Scientist: The target is an integrase catalytic domain-containing protein from Sphingopyxis.

Target sequence: MSRDFKTDTSFVVALDVYARRGQPPILIVVDRGTSDYSIYELGDDMTGEIIAAIEQEIEAAGECPVAIETDNAICFSDDALHAWLEAKGIEHRYRQPAAIVEALIRQHSMNWGAK

Starting nanobody, numbered sequentially like the target: EVQLVESGGGLVRAGGSLRLSCAASLRLLPGINPTMGWFRQDPGKEREFVAAINWFGGSTSYPDSVKGRFTISKDNARNAVYLQMNNLKPEDTAVYYCAVKLSSRDTAKAYQYWGQGTQVTVSS

The predicted pose of the binder on its target:
Amino acid sequence: MSRDFKTDTSFVVALDVYARRGQPPILIVVDRGTSDYSIYELGDDMTGEIIAAIEQEIEAAGECPVAIETDNAICFSDDALHAWLEAKGIEHRYRQPAAIVEALIRQHSMNWGAK
Amino acid sequence: EVQLVESGGGLVRAGGSLRLSCAASLRLLPGINPTMGWFRQDPGKEREFVAAINWFGGSTSYPDSVKGRFTISKDNARNAVYLQMNNLKPEDTAVYYCAVKLSSRDTAKAYQYWGQGTQVTVSS
């Protein structure tokens, strides 16, 4: 009788929104297992565009994540987002952004306008 | 906002050449290395990857069907990407799309922003 082996690399994506002066905000998506990232500009329908970005991540990865991870920002608290996640079977976990997401945000901030 | 506008399509005889241009409003993220790509599509079929170039470093990629005939290039000053198509064949007839990927994923499915397309028709 063999033991079931679980992989340590369940598909989980971390999402964070980064505001920019005079430009549309960006969504940064990081695959927690592979450290791959994707960057999206967000327009006026932030919830619809966050959903579209997750759909793009599913298409690119070829599988649905078991969870998304976000902070408590209002853009992640919309009922339409939560209804969509529930319909897909995606758990919404509230955690601080991953270190790699924070590093990408700092790098982008330093490269835009150079402080 | 990322905006892409293709031009340079048209009608050409087999064996001829065309150069497509893609004007990009891509000033998003100086520290991120976008990948610019060309795709083509026949009616009723999925888009087919044609060429890609990484903006910084300039590395390129092509499928076997166009390798040696098509060349992707860029012009940093103009924020433009080009596709030089030589020795054109009737099977190269398609709508050609410029696209950009702002992702570290290495897959044609990760392209996020697309132009409107330009028609290329190669006659016998």

Colleague: All structures and binding effects here are computed predictions, not measurements.

Scientist: The first candidate is p.Ser103Gly/p.Thr107Leu, in the binder's CDR3. Ser103 hydrogen-bonds to the target's Ser38 and Tyr37 backbone, while Thr107 grazes its Ala60. What happens?

Colleague: The modelled interface deteriorates sharply, and the binder has no reliable placement. Glycine removes a hydroxyl and loosens the backbone, which may matter, but the leucine could also contribute.

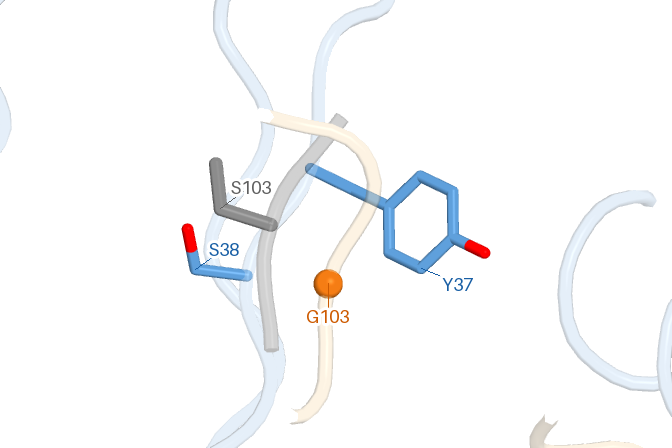
The p.Ser103Gly swap near target Tyr37 and Ser38, with old side chains gray, new ones orange and target residues blue. Throughout, dashed lines are the polar contacts of just the one model drawn; the discussion ignores those that don't recur across predictions.

Scientist: And p.Ser103Gly/p.Thr107Tyr, giving up the same serine but putting a ring beside the target's Ala60?

Colleague: Again the modelled interface deteriorates badly, with no dependable pose. The shared glycine is the natural suspect, although both candidates also enlarge binder position 107.

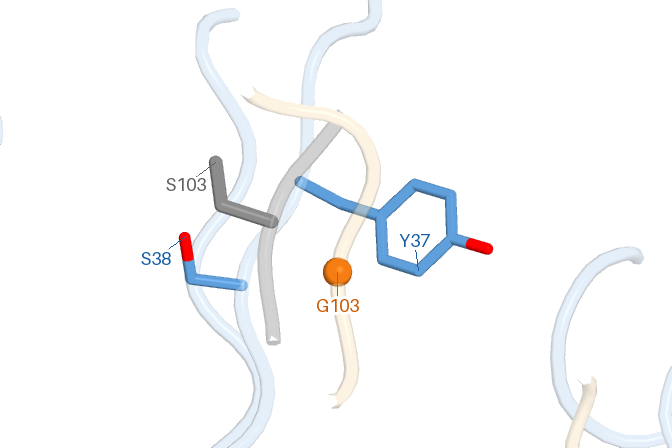
The p.Ser103Gly swap beside target Tyr37 and Ser38.

Scientist: Next is p.Arg105His/p.Tyr111Asn, also in CDR3. Arg105 forms salt bridges with the target's Asp31 and Glu57 and rests against Asp36. Tyr111 just brushes the target's Gln56.

Colleague: The modelled interface deteriorates greatly, leaving the pose uncertain. Histidine is shorter and mostly uncharged, so it probably cannot bridge those acids. The asparagine's share is unknown.

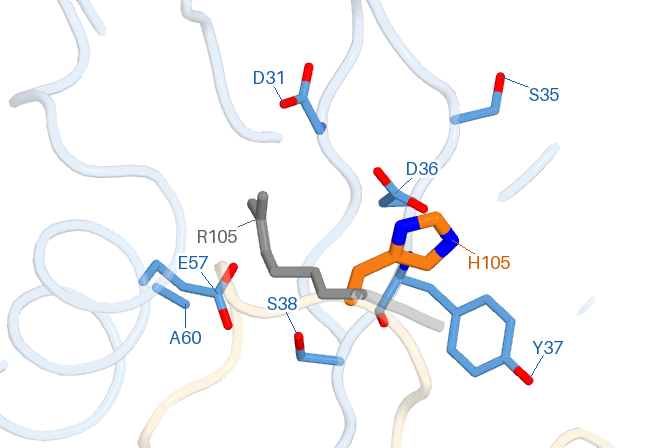
The p.Arg105His swap, overlaid on the earlier pose, near target Asp31, Asp36 and Glu57.

Scientist: What about p.Leu29Phe, in CDR1? The leucine lies against the target's Ile26, Ile39 and Trp112.

Colleague: The modelled interface holds about level, so the starting design remains the running best. Phenylalanine keeps both isoleucines and exchanges Trp112 for the target's Arg20 and Glu41. This greasy patch seems to accept either hydrophobic side chain.

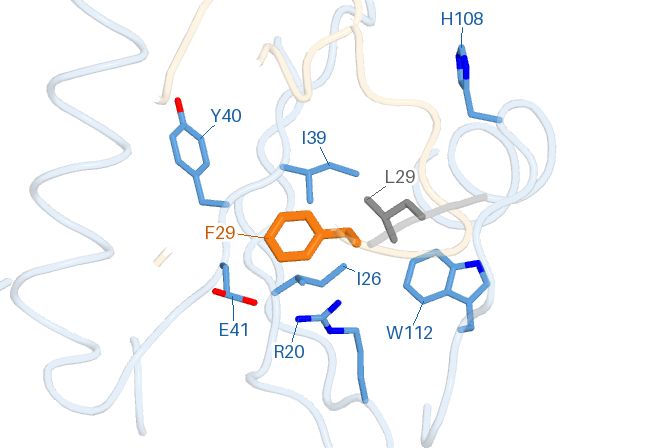
The p.Leu29Phe swap among target Arg20, Ile26, Ile39, Glu41 and Trp112.

Scientist: Staying in CDR1, take p.Leu28Pro/p.Pro30Tyr. Leu28 touches the target's Glu41, and Pro30 sits against its Asn111 and Trp112.

Colleague: There is little change in the modelled interface, and neither swap is kept. Pro28 makes no lasting contact, while Tyr30 meets the target's Gln23 and Trp112, with a backbone hydrogen bond to the latter. Gains and losses may cancel.

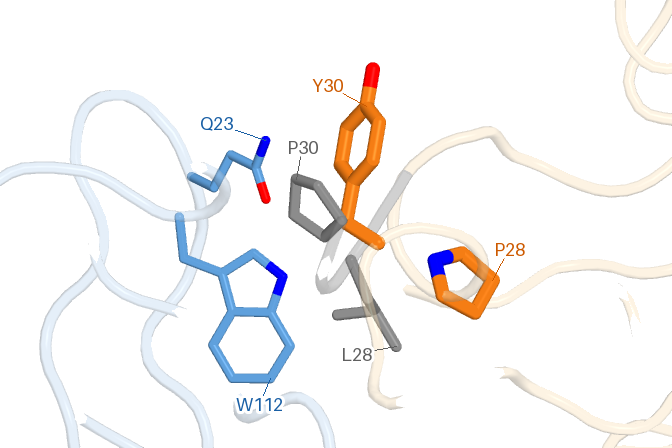
The p.Leu28Pro/p.Pro30Tyr swaps near target Gln23 and Trp112, with the old binder overlaid on the new pose.

Scientist: How does p.Ser104His fare? This CDR3 serine hydrogen-bonds to the target's Asp36 and nestles against Tyr37, bonding to its backbone too.

Colleague: That swap alone makes the modelled interface deteriorate severely, and no trustworthy pose emerges. Serine can offer a hydroxyl very close to the main chain. A histidine ring probably cannot fit there and preserve those bonds.

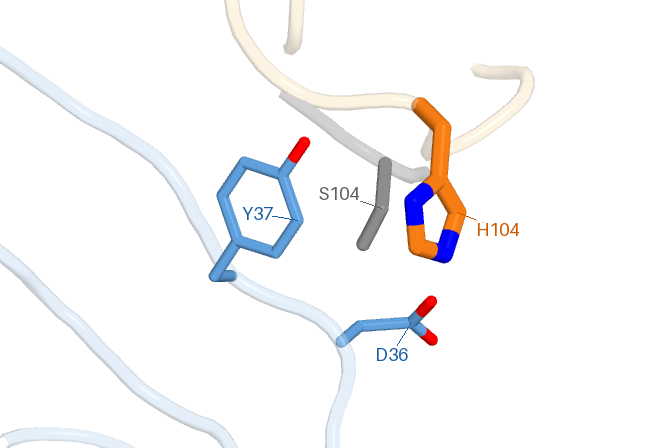
The p.Ser104His swap, overlaid on the earlier pose, beside target Asp36 and Tyr37.

Scientist: Now p.Leu29Phe/p.Ala108Glu. Leu29 has its hydrophobic contacts with the target's Ile26, Ile39 and Trp112, and Ala108, in CDR3, has no steady partner.

Colleague: The modelled interface improves, making this the running best. Phe29 lies against the two isoleucines, and Glu108 makes no stable target contact. Since phenylalanine alone is neutral, the glutamate or the combination seems responsible, but the contacts don't show how.

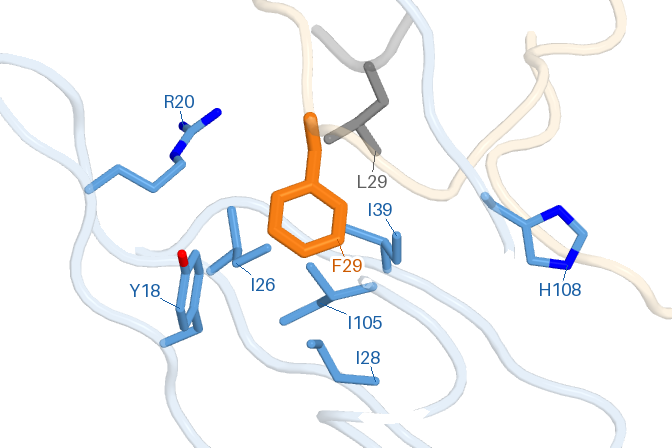
The p.Leu29Phe swap near target Ile26 and Ile39.

Scientist: On that background, what does p.Thr107Ala/p.Ala110Tyr do? Both CDR3 residues skim the target's Ala60, and Ala110 also skims its Gln56.

Colleague: The modelled interface deteriorates. Ala107 loses touch, although Tyr110 settles against Gln56 and Ala60, and the binder's Arg105 gains a salt bridge to target Asp36 and contact with Ala60. These contacts don't explain the decline, a reminder that extra contact need not mean a better design.

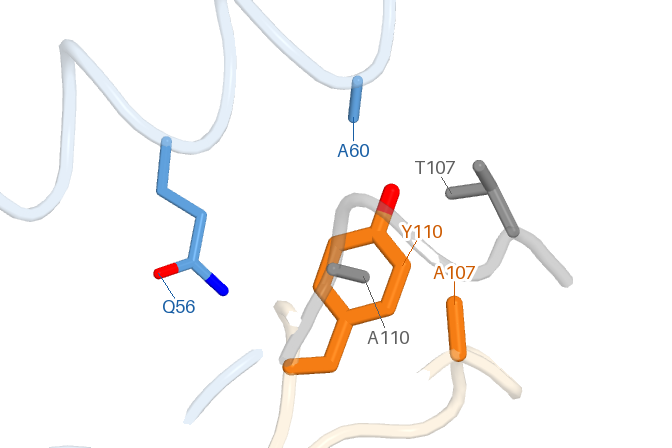
The p.Thr107Ala/p.Ala110Tyr swaps beside target Gln56 and Ala60.

Scientist: Consider p.Leu28Phe/p.Ser103Tyr. In CDR1, Leu28 now only grazes the target's Arg20, while Ser103 still bonds to its Tyr37 and Ser38.

Colleague: Here the modelled interface deteriorates steeply, without a credible pose. Tyrosine's hydroxyl sits much farther out than serine's. Together with the glycine candidates, this suggests that position 103 needs a small hydrogen-bonding group, though it never changes alone.

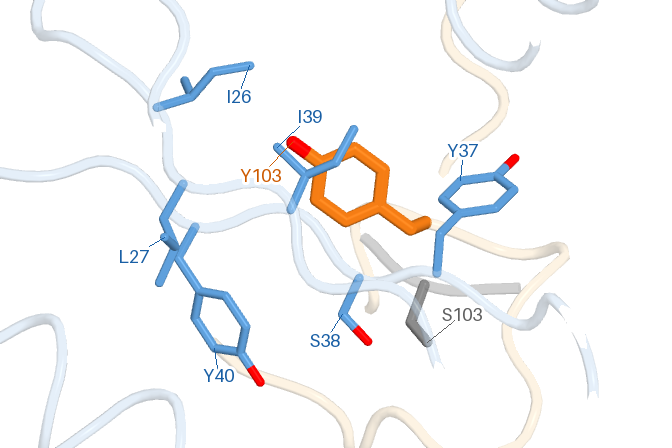
The p.Ser103Tyr swap, overlaid on the earlier pose, near target Tyr37 and Ser38.

Scientist: What of p.Arg105Lys/p.Tyr111Leu? Arg105 pairs with the target's Asp31 and Glu57, and Tyr111 lightly touches its Gln56.

Colleague: The modelled interface deteriorates drastically, and the binder's position becomes unclear. Lysine keeps the charge but lacks arginine's broad guanidinium group, which can engage several acids together. That may matter, as may losing the tyrosine.

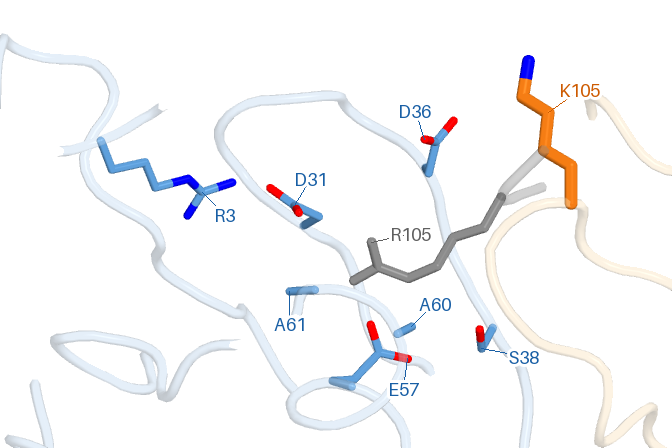
The p.Arg105Lys swap near target Asp31, Asp36 and Glu57.

Scientist: Then comes p.Gly31Arg, in CDR1. The glycine's backbone hydrogen-bonds to the target's Tyr37.

Colleague: A large deterioration of the modelled interface follows, with no convincing placement. Glycine fits tight spaces and adopts backbone angles that other residues resist, so adding a side chain may crowd or distort the loop.

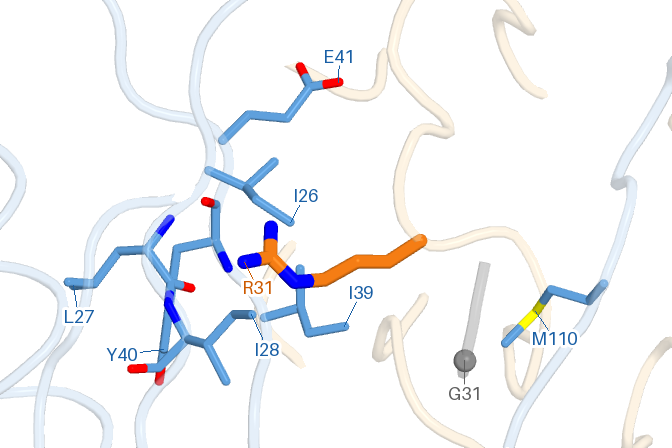
The p.Gly31Arg swap, overlaid on the earlier pose, near target Ile26, Ile28 and Ile39.

Scientist: And p.Gly31Ser/p.Ser104Leu? Both original residues bond to the target's Tyr37, and Ser104 also to its Asp36.

Colleague: The modelled interface deteriorates heavily, and the pose is unresolved. Leucine adds bulk and has no hydroxyl for Asp36, while even serine may be too much at binder position 31. Either swap could be enough.

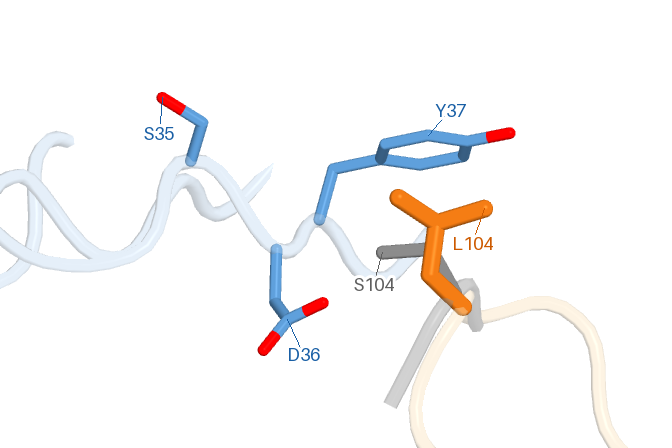
The p.Ser104Leu swap, overlaid on the earlier pose, beside target Asp36 and Tyr37.

Scientist: Next, p.Ser104His/p.Gln112Tyr. Ser104 holds the target's Asp36 and Tyr37. The binder's Gln112, in CDR3, bonds to the target's Ile39 backbone and leans on Tyr40.

Colleague: The modelled interface deteriorates sharply, with no secure pose. Histidine does that alone in the starting design, so this says little about the new tyrosine, except that it offers no rescue.

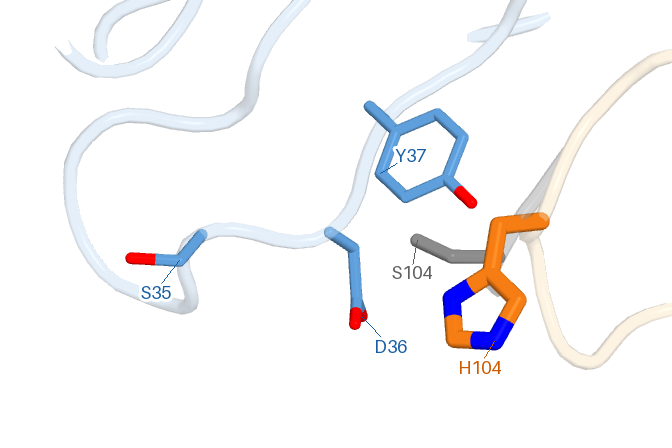
The p.Ser104His swap near target Ser35, Asp36 and Tyr37.

Scientist: How about p.Arg27Val/p.Leu102Ala? Arg27, in CDR1, rests against the target's Gln23 and Pro24. Leu102, in CDR3, pairs backbone to backbone with its Ile39.

Colleague: The modelled interface deteriorates, though less drastically. Val27 makes no steady contact, while Ala102 keeps the backbone bond. The lost arginine contacts may be the cost, but trimming the leucine could also weaken the loop's support.

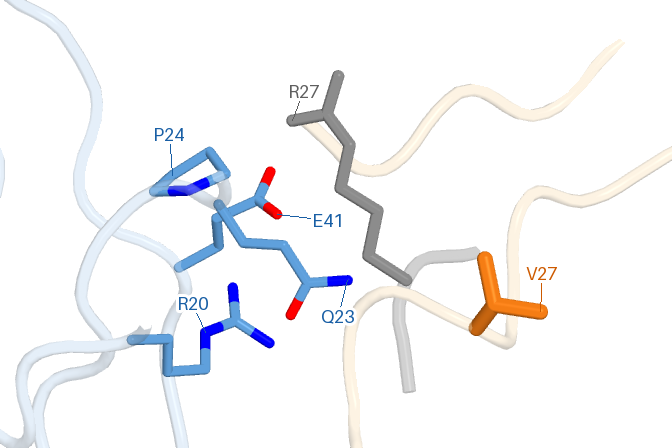
The p.Arg27Val swap near target Gln23 and Pro24.

Scientist: Take p.Phe56Val/p.Ala110Thr. Phe56, in CDR2, has no consistent target contact, and Ala110 just reaches the target's Gln56 and Ala60.

Colleague: The modelled interface deteriorates greatly, and no pose is well supported. Such faint contacts don't account for it. Threonine branches close to the backbone and might disturb CDR3, but the valine cannot be excluded.

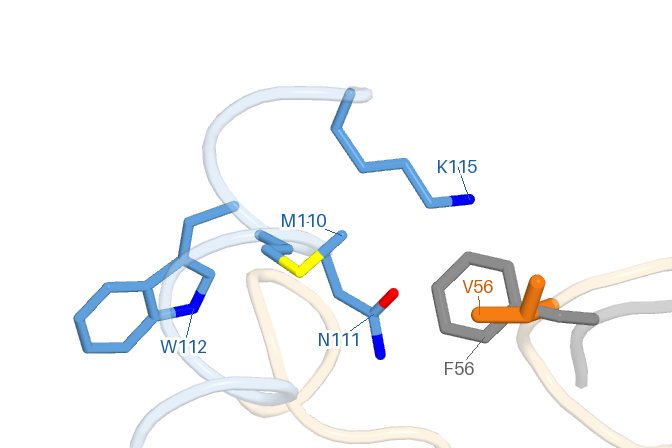
The p.Phe56Val swap, with target Met110, Asn111, Trp112 and Lys115.

Scientist: What happens with p.Ala110Val/p.Tyr111Lys? Both binder residues brush the target's Gln56, and Ala110 also its Ala60.

Colleague: For this pair the modelled interface deteriorates severely, leaving the placement in doubt. Valine branches like threonine, and the aromatic ring at 111 is gone again. These residues may shape CDR3 more than their light contacts suggest.

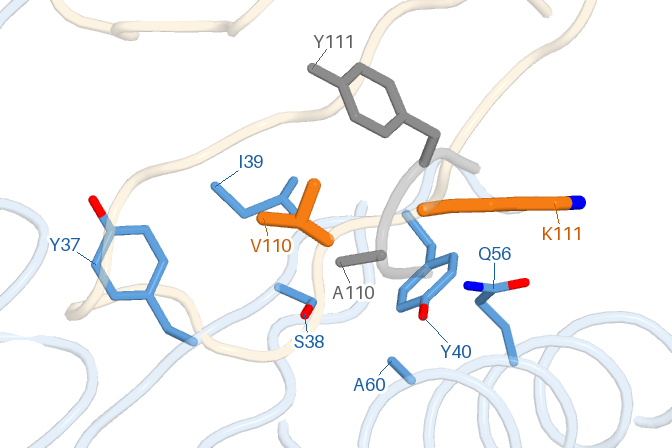
The p.Ala110Val/p.Tyr111Lys swaps, overlaid on the earlier pose, near target Gln56 and Ala60.

Scientist: And p.Thr35Asp? This CDR1 threonine has no steady contact with the target.

Colleague: The modelled interface improves, and the aspartate joins the running best. It makes no steady contact either, but the binder's Phe29 now reaches the target's Arg20. The effect is presumably indirect, perhaps through how CDR1 sits.

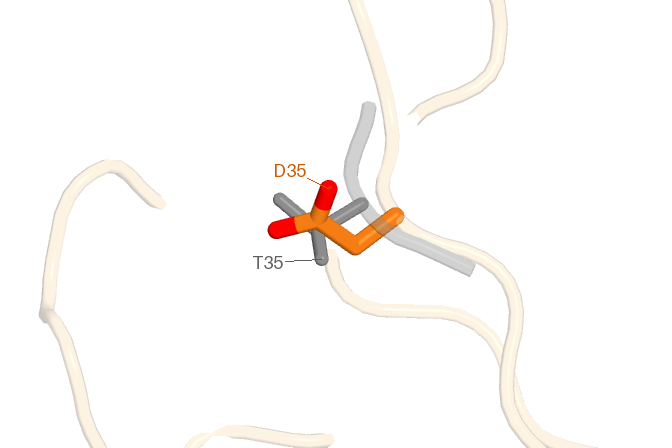
The p.Thr35Asp swap, with no target residue close enough to draw.

Scientist: From there, p.Arg105Lys/p.Tyr111Ile. Arg105 bridges the target's Asp31 and Glu57, and Tyr111 now has a backbone hydrogen bond to its Gln56.

Colleague: The modelled interface deteriorates badly, with no reliable pose. Lysine may again be a poor match for the acidic cluster. However, every Arg105 swap comes with a Tyr111 swap, so their effects cannot be separated.

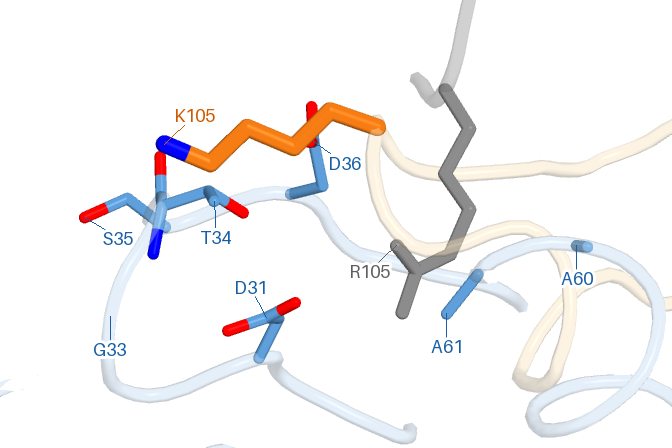
The p.Arg105Lys swap, overlaid on the earlier pose, near target Asp31 and Asp36.

Scientist: What about p.Phe56Gln/p.Asp106Pro, in CDR2 and CDR3 respectively? Neither original residue keeps contact with the target.

Colleague: The modelled interface improves, and both swaps enter the running best. The binder's Gln56 stays clear of the target, and Pro106 grazes target Asp36. Meanwhile Arg105 fits against target Asp31, and Thr107 against Ala60. Proline may stiffen the loop and remove a negative charge near the target's acids, though the glutamine could contribute too.

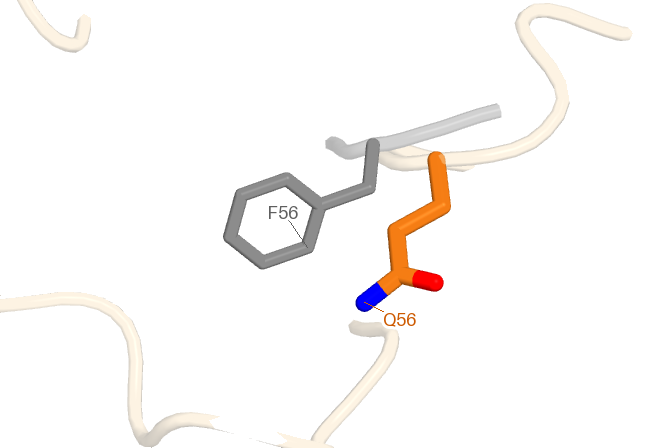
The p.Phe56Gln swap, with no target residue close enough to draw.

Scientist: Which design comes out best overall?

Colleague: That last one, carrying p.Leu29Phe/p.Thr35Asp/p.Phe56Gln/p.Asp106Pro/p.Ala108Glu. Its modelled interface improves greatly over the start and is confidently predicted.

Final sequence: EVQLVESGGGLVRAGGSLRLSCAASLRLFPGINPDMGWFRQDPGKEREFVAAINWQGGSTSYPDSVKGRFTISKDNARNAVYLQMNNLKPEDTAVYYCAVKLSSRPTEKAYQYWGQGTQVTVSS

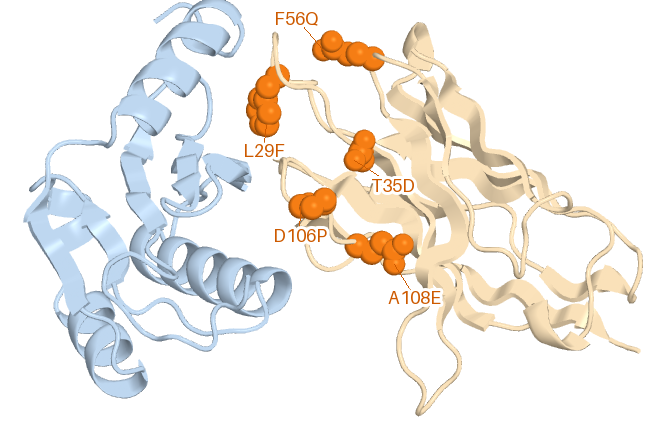
The whole final complex, with the target pale blue, the binder pale orange and side chains that differ from the start as orange spheres.

Scientist: So what does this target want from a binder?

Colleague: The predictions favor a CDR3 that runs along the target's strand from Asp36 to Glu41. Binder Leu102 and Ser104 pair with its backbone, Ser103 and Ser104 supply small hydroxyl side chains, and Gln112 and Tyr113 add hydrogen bonds, as do framework Glu1 and Val2. Arginine at 105 suits the target's Asp31 and Glu57, while Thr107, Lys109 and Tyr111 meet the helix bearing its Gln56 and Ala60.

In CDR1, nonpolar Pro30 and Ile32 cover the target's Trp112, with Ile32 also reaching Ile39 and His108. Binder position 29 tolerates leucine or phenylalanine, and position 31 appears to need glycine.

The clearest things to avoid are bulk at binder position 104 and arginine at 31. With less certainty, because those swaps come in pairs, the predictions also disfavor replacing Ser103, Arg105 or Tyr111, or enlarging Ala110. They favor keeping that core intact and varying positions with little direct contact, as with Asp35, Glu108 and the pairing of Gln56 with Pro106.